A small protein surface with exposed hydrophobic side chains and charges all around them poses a chemical problem: a binder has to cover the greasy parts while leaving nearby polar groups in contact with water or a suitable partner. The target here is the large ribosomal subunit protein uL23 from a Planctomycetota bacterium, and the binder is a 115-residue nanobody.

Target sequence: MDPYQIVKRPLHTEKSVADRDQRHTYHFEVAPDASKEDIKKAIEKIFEVRVADVRTMSRHGKPRRSRMKLVHTSGWKKALVTLAEGDNIDLGY

Starting nanobody: EVQLVESGGGLVQTGDSLRLSCAASGSISGVLMMAWFRQAPGKQRELVARVWSAGGIDYADFAKVRFTISRDTAKQTVYLQMSSLRPEDTAVYYCAVYPKGRLYWGQGTQVTVSS

A model of the two together, with the target as the first chain:
């Protein structure tokens, strides 16, 4: 898979900032069909860092009404990417 | 090596519009993110807007209504359309691009909005 289509965006919350600072772990939205190995390779290629661990979670879309039916928005996948000691990712903030 | 060329800044009046451009060139095999930041005198640099390779867009709260970020992938160029400009938008605007391994910064372009 194309690394630039696997890694969609970083997730920035109070929890993700704490994980970054305390556990060297970065939170990303990733392609829903990407495996842990795909995500590791993409992160290592794009950011030129070493990945120690990847955890993933699938997220359901939100229910909403559309045309008198209950539908779900698209699901997405979250990745928790732990870097090896001494590596970091800098995106300007 | 990546080079960024910014343009479109200047002096305008309150209520005016401006379009900023930033062209990226050099040895680029892909681009994860293209973004605009700004820094007003005496303040820290802050995100204005950014676009991700997968198409996701983030705006700062102050920019959501009045500014639009877009990109031309063929030209490797990112734009910032600024509308309804206010004096508090006065700042140096910086292009930032993440292709691979590190973040690259433009030299900045001054935007000044008079009352």
């Amino acid at each position: 898979m194309d690394p630039y289509q696997i890694v969609k965006r970083p997730l920035h919350t109070e929890k993700s900032v704490a994980d970054r600072d305390q556990r060297h772990t970065y939170h990303f939205e990733v392609a829903p069909d990407a495996s842990k190995e795909d995500i590791k390779k993409a992160i290592e290629k794009i950011f030129e860092v070493r990945v120690a661990d990847v955890r993933t979670m699938s997220r359901h879309g939100k229910p909403r009404r559309s045309r008198m039916k209950l539908v779900h928005t698209s699901g997405w996948k979250k990745a928790l990417v732990t870097l090896a000691e001494g590596d970091n990712i800098d995106l300007g903030y | 090596e990546v080079q960024l060329v910014e343009s479109g800044g200047g002096l305008v009046q309150t209520g005016d519009s401006l379009r900023l451009s930033c062209a990226a060139s050099g040895s680029i095999s892909g681009v994860l993110m293209m973004a605009w930041f700004r820094q007003a005198p005496g303040k820290q640099r802050e995100l204005v807007a950014r676009v991700w390779s997968a198409g996701g867009i983030d705006y700062a709260d102050f920019a959501k209504v009045r500014f639009t970020i877009s990109r031309d992938t063929a030209k490797q160029t990112v734009y910032l359309q600024m509308s309804s400009l206010r004096p508090e938008d006065t700042a140096v605007y910086y292009c930032a691009v993440y292709p691979k391994g590190r973040l690259y910064w433009g030299q900045g372009t001054q935007v000044t909005v008079s009352s």

Residues are numbered sequentially along each chain, not by an antibody convention. The target offers Y4, I46 and F47 on helices, K8, R9 and P10 on a strand, and L91, G92 and Y93 in a loop. The starting nanobody meets them mainly with its three binding loops, CDR1, CDR2 and CDR3.

All structures and binding effects here are computed, and only experiments could confirm them. Each design mutates the baseline, meaning the best nanobody so far, and is compared with it.

## Design 1: Changes in every loop

Is complex formation favoured or disfavoured by M33A/W52Y/Y98F/G101S?

Prediction: Strongly disfavoured.

In the starting binder, M33 grazes target L91, and W52 lies against target K8, R9, P10 and L91. Binder Y98 covers the target's I46, F47 and L91, while G101 makes a backbone-to-backbone hydrogen bond with that same I46. The mutant has no reliable bound structure, so the loss cannot be traced to any one mutation. The baseline stays.

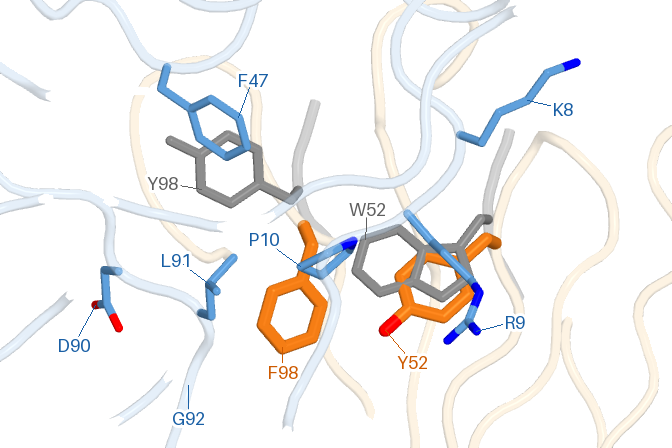
W52Y and Y98F near target R9, P10, F47 and L91, with old side chains in gray, new ones in orange and target residues in blue. These views use one predicted model apiece and draw its polar contacts as dashes; the text follows the consensus of the predictions, so the two can differ.

## Design 2: CDR2 and position 31

Does V31I/W52Y/S53G/D58E make this a better or a worse binder?

Prediction: A better binder.

The smaller ring of binder Y52 keeps target R9 and P10 but gives up K8 and L91. Binder E58 preserves the salt bridge to target R9, and I31, like the valine before it, only brushes target Y4. Binder G53 loses the serine's packing and hydrogen bond with target Y4, and just skims Q5. These contacts do not explain the gain, but all four mutations enter the baseline.

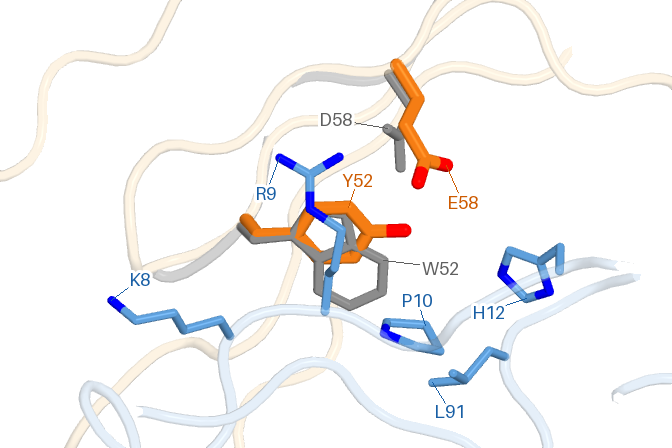
W52Y and D58E beside target K8, R9, P10, H12 and L91.

## Design 3: Leucine at 98

Tighter or looser binding after Y98L?

Prediction: Much looser.

Binder Y98, in CDR3, spans target I46, F47 and L91, and with leucine there the complex cannot be modelled with confidence. Leucine is hydrophobic too, so the patch probably needs the reach and flat face of a ring. Y98 stays.

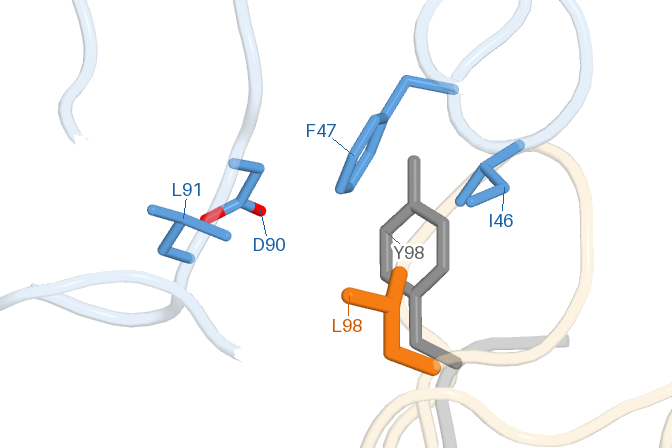
Y98L with target I46, F47, D90 and L91.

## Design 4: Leucine at 30

Does the G30L variant gain or lose affinity for the target?

Prediction: It loses affinity.

In CDR1, leucine packs against target Y4, which glycine hardly reaches. However, binder L32 loses its contact with target I46. The new side chain may shift the loop at its neighbour's expense, and it is not kept.

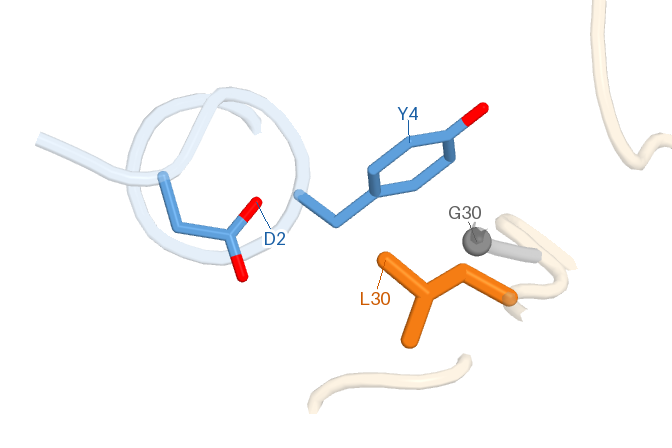
G30L next to target D2 and Y4.

## Design 5: Positions 31 and 32

Does I31G/L32I favour or disfavour the complex?

Prediction: It strongly disfavours it.

Binder position 31 remains on the fringe of target Y4. Binder L32 rests on target Y4, I46 and F47, whereas I32 keeps only F47 and picks up V7. The salt bridge from binder E58 to target R9 also disappears. Isoleucine's branching near the backbone, or glycine's flexibility, may alter how CDR1 sits. Neither is kept.

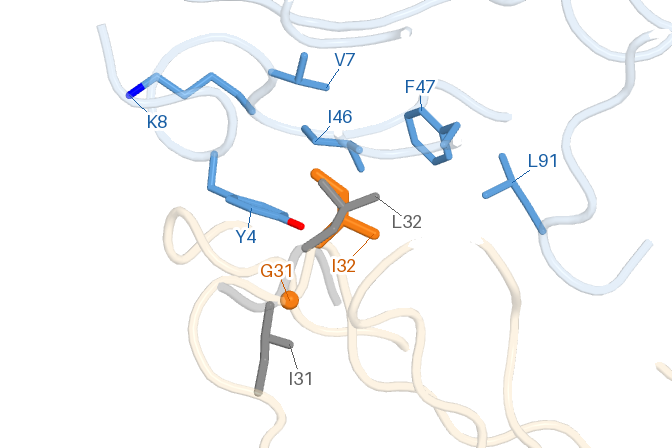
L32I and I31G with target Y4, V7, I46 and F47.

## Design 6: Tryptophan at 99

Is the binder better or worse with P99W?

Prediction: Far worse.

Binder P99 hydrogen bonds to target Y4 through its backbone, and the tryptophan variant yields no convincing complex. Tryptophan has the same backbone carbonyl, so its bulk may be what disturbs CDR3. The baseline keeps proline.

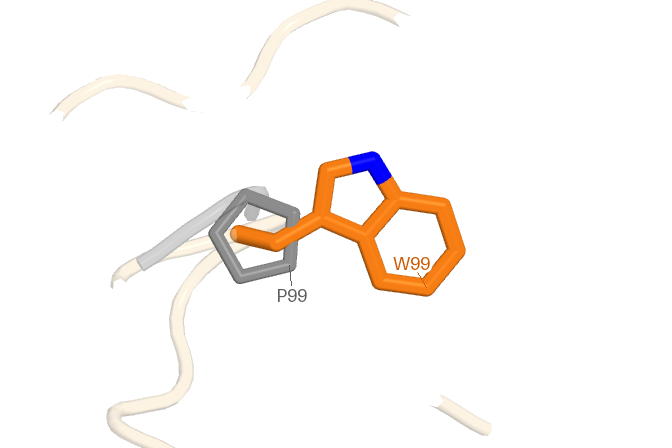
P99W, with no target residue close enough to be drawn.

## Design 7: Proline at 101

Is binding tighter or looser with G101P?

Prediction: Much looser.

Binder G101 pairs its backbone with that of target I46. With proline, no dependable binding arrangement emerges. Proline has no amide hydrogen to donate and restricts backbone angles, either of which could spoil the pairing. Glycine stays.

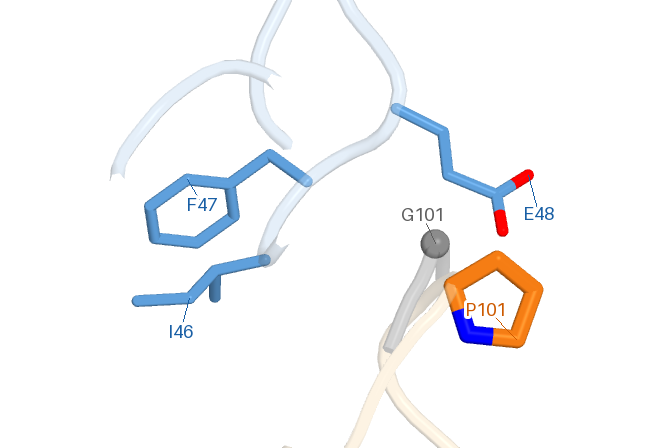
G101P beside target I46, F47 and E48.

## Design 8: Larger side chains in CDR1

Does G30R/L32Y gain or lose affinity?

Prediction: It gains affinity.

Where glycine barely reaches the target, binder R30 lies against Y4 and forms a salt bridge with D2. Binder Y32 keeps leucine's contacts with target Y4, I46 and F47 and adds V7. Elsewhere, binder M33, F37 and A54 gain packing on target L91, Y93 and Q5 respectively, while binder K100 lets go of target K45.

A charge pair and a broader hydrophobic surface could both contribute. The two mutations join the baseline together.

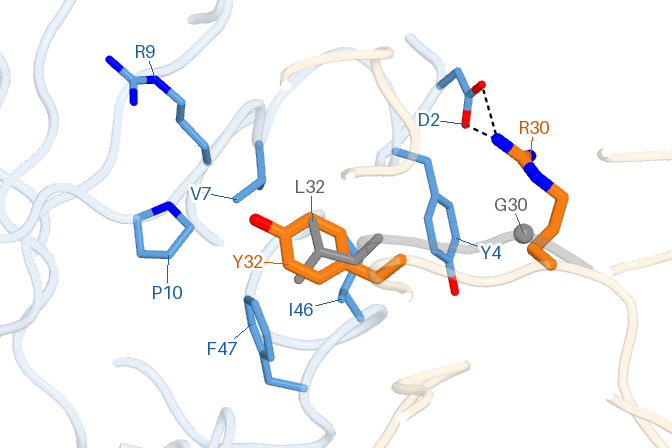
L32Y and G30R with target D2, Y4, V7, I46 and F47.

## Design 9: Positions 30, 31, 52 and 103

Is complex formation favoured or disfavoured by R30E/I31Y/Y52I/L103D?

Prediction: Strongly disfavoured.

No reliable complex forms in the model. Binder E30 would put an acid near target D2, and D103 would replace the leucine touching target L91 with a charge. Binder I52 removes the ring from target R9 and P10, while position 31 has little contact to lose. With several plausible causes, none can be singled out. The baseline stands.

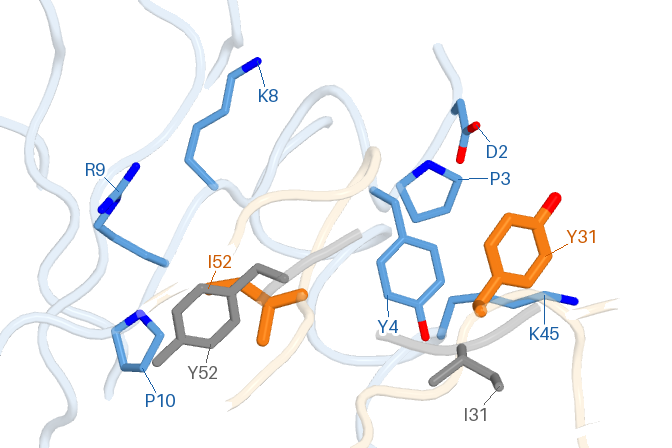
Y52I and I31Y with target Y4, K8, R9 and P10.

## Design 10: Positions 30 and 52

Does R30S/Y52W make a better or a worse binder?

Prediction: A worse binder.

Binder S30 still touches target Y4 but loses the salt bridge to D2. Binder W52 keeps target R9 and P10 and regains L91. Meanwhile, binder Y32 adds a hydrogen bond to the backbone of target V7, and binder A54 leaves target Q5. The lost charge pair is a reasonable suspect, although tryptophan may share the blame. Neither mutation is kept.

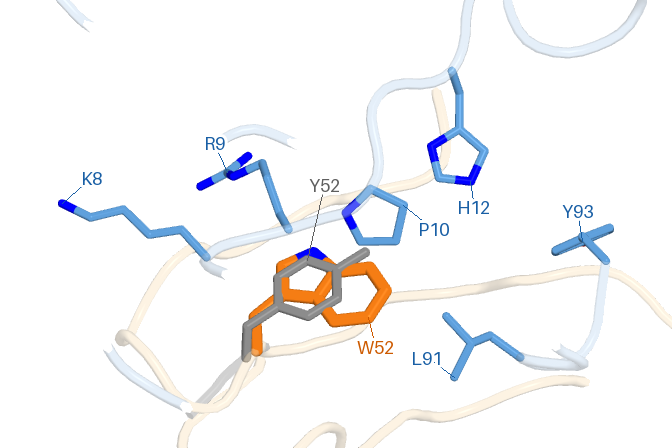
Y52W near target R9, P10, L91 and Y93.

## Design 11: Serine at 53

Tighter or looser binding after G53S?

Prediction: Tighter.

Glycine only skims target Y4 and Q5. Serine, the original CDR2 residue, packs on Y4 and hydrogen bonds to its backbone, while the serine's own backbone bonds to Q5. Binder Y98 also gains contact with target I46, though binder W105 loses target G92.

A small hydroxyl seems well suited to this exposed backbone, which suggests that design 2 improves despite S53G. S53 enters the baseline.

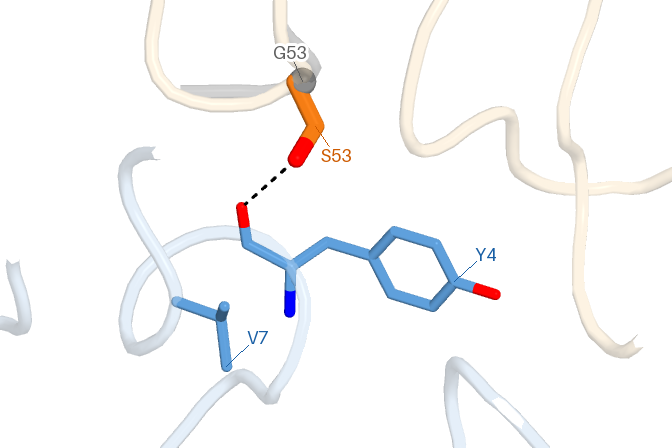
G53S with target Y4 and V7.

## Design 12: Positions 31 and 101

Does the I31Y/G101T variant gain or lose affinity?

Prediction: It loses affinity.

Binder Y31 remains marginal to target Y4. T101 touches target E48 but drops the backbone bond to I46, perhaps because a branched residue cannot adopt glycine's shape. Binder Y32 gains target L91, but binder Y98 loses target I46, and binder R50 loses both a hydrogen bond to target H12 and its packing on Y93. The baseline is unchanged.

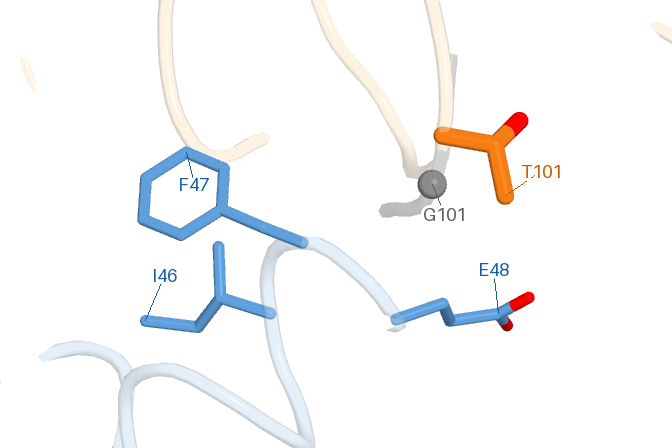
G101T beside target I46, F47 and E48.

## Design 13: Trimming CDR3

Does P99A/K100G favour or disfavour the complex?

Prediction: Neither; complex formation is about the same.

Binder A99 makes no lasting contact in place of proline's backbone bond to target Y4. G100 gives up lysine's packing on target I46 and E48. Binder R50, S53 and Y98 also lose interactions with target H12, Q5 and I46 respectively. The contacts do not explain why this costs so little, but proline itself appears dispensable. With no gain, the baseline stays.

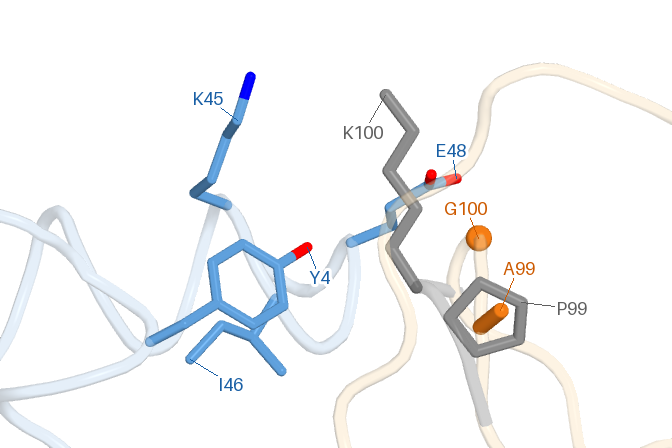
K100G and P99A with target Y4, K45, I46 and E48.

## Design 14: Positions 53 and 98

Is the binder better or worse with S53R/Y98F?

Prediction: Worse.

Binder F98 covers target I46, F47 and L91 just as tyrosine does. R53 still packs on target Y4 but loses the hydrogen bonds to Y4 and Q5. Binder R50, A54 and K100 also lose target H12, Q5 and E48 respectively. The likelier cause is arginine, a long side chain in a spot that suits serine. Both mutations are dropped.

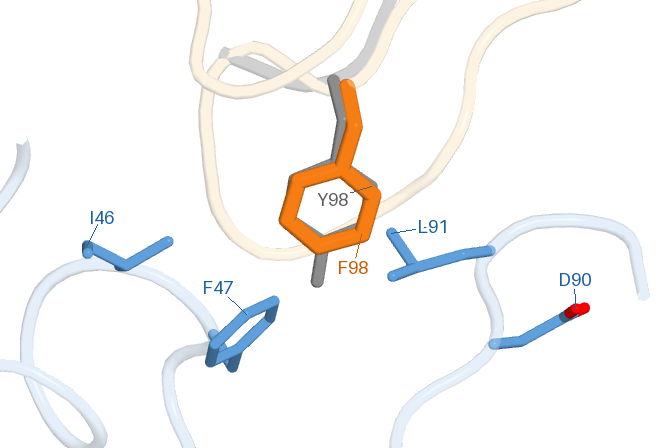
Y98F with target I46, F47, D90 and L91.

## Design 15: CDR1 and CDR3 together

Is binding tighter or looser with R30K/I31Q/G101R/L103I?

Prediction: Much looser.

Binder K30 keeps target Y4 but misses the D2 salt bridge, and Q31 stays peripheral. Binder I103 only grazes target L91, where leucine packs properly. R101 retains the backbone bond to target I46 and adds packing and a salt bridge with E48. Binder R50 and A54 lose target H12 and Q5 respectively. The new charge pair apparently cannot offset the other changes, and the baseline stands.

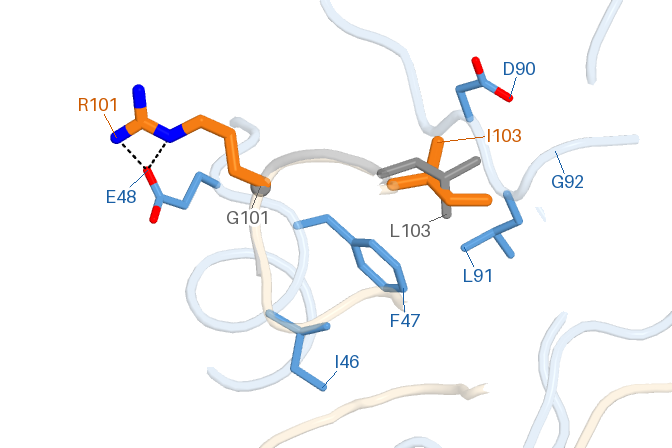
G101R and L103I with target I46, E48, D90 and L91.

## Design 16: Positions 30, 58, 98 and 103

Does R30L/E58K/Y98H/L103F gain or lose affinity?

Prediction: It loses a great deal of affinity.

The model finds no trustworthy complex. Binder L30 cannot form a salt bridge with target D2, and K58 would face the like charge of target R9. Binder H98 brings a smaller, more polar ring to the hydrophobic patch, while F103 adds bulk beside target L91. Any of these could contribute, and none is kept.

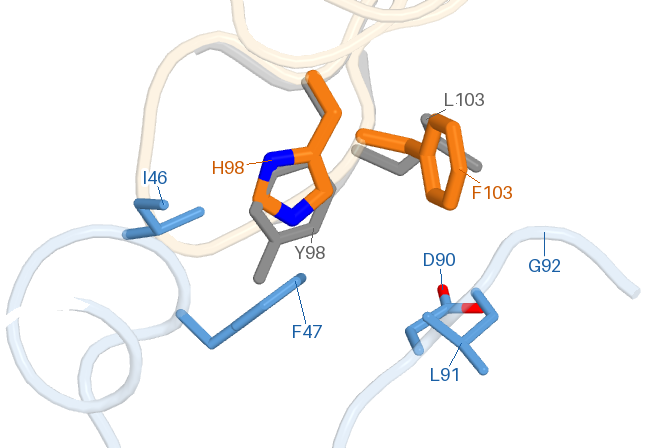
Y98H and L103F with target I46, F47, L91 and G92.

## Design 17: Glycine at 100

Is complex formation favoured or disfavoured by K100G alone?

Prediction: Neither; formation is essentially unaffected.

The binder's packing on target I46 and E48 fades to a light touch at this position, and binder Y98 loses target I46. In line with design 13, the lysine side chain seems to add little. The baseline retains it.

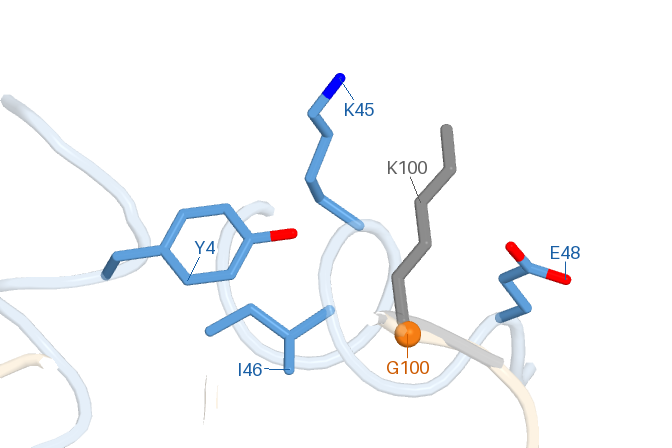
K100G near target K45, I46 and E48.

## Design 18: Positions 98 and 100

Does Y98F/K100R make a better or a worse binder?

Prediction: Neither; it stays comparable.

Binder F98 again keeps target I46, F47 and L91, suggesting that the ring matters more than the hydroxyl and that S53R is the problem in design 14. Binder R100 keeps target I46 and turns its E48 contact into a salt bridge. That brings no evident benefit, possibly because water competes for both charges. The baseline is unchanged.

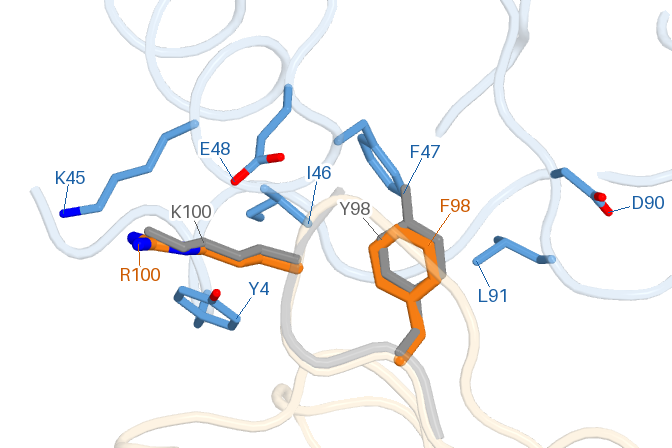
Y98F and K100R with target I46, F47, E48 and L91.

## Design 19: Aspartate at 58

Tighter or looser binding after E58D?

Prediction: Neither, really.

Both acids let this CDR2 position form a salt bridge with target R9, so the charge seems to matter more than side-chain length. E58 stays.

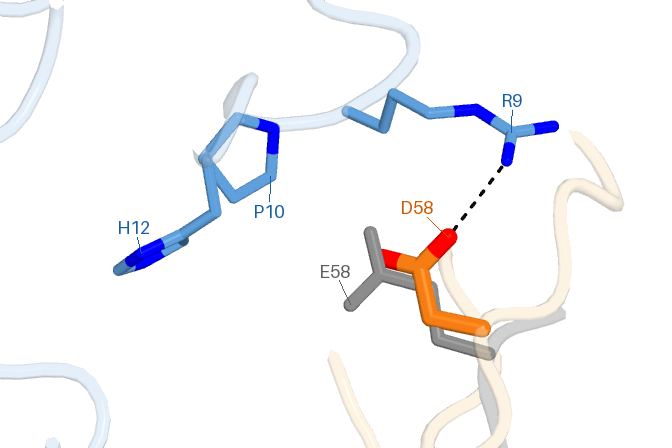
E58D with target R9, P10 and H12.

## What this target wants

The best nanobody overall is design 11, which carries G30R/V31I/L32Y/W52Y/D58E relative to the start. Its interface is modelled with confidence, and it is predicted to bind far better than the original.

Final sequence: EVQLVESGGGLVQTGDSLRLSCAASGSISRIYMMAWFRQAPGKQRELVARVYSAGGIEYADFAKVRFTISRDTAKQTVYLQMSSLRPEDTAVYYCAVYPKGRLYWGQGTQVTVSS

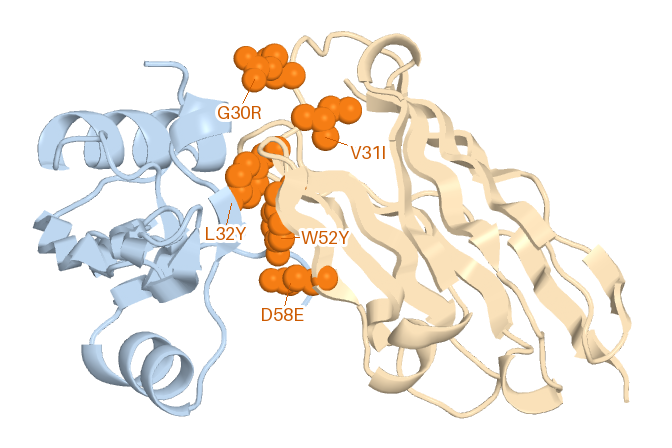
The final complex, with the target in pale blue, the binder in pale orange and side chains that differ from the start as orange spheres.

The predictions favour aromatic cover for the target's hydrophobic patch. Binder position 98 takes tyrosine or phenylalanine over target I46, F47 and L91, supported by leucine at 103. Binder Y32 extends the cover to target Y4 and V7, and binder Y52 lies against target R9 and P10.

Around this core, they favour arginine at binder 30 for target D2, either acid at 58 for target R9, and serine at 53 for the backbone near target Y4. Glycine at binder 101 remains the safest partner for the backbone of target I46. The support for R30 and Y32 comes from mutating them together. Binder position 100 is tolerant, and salt bridges to target E48 show no clear predicted reward.

The clearest things to avoid are leucine at binder positions 30 or 98, tryptophan at 99 and proline at 101, each predicted to weaken binding on its own. Combined mutations also caution against a long side chain at 53, a branched one at 101, and charges that repel target D2 or R9.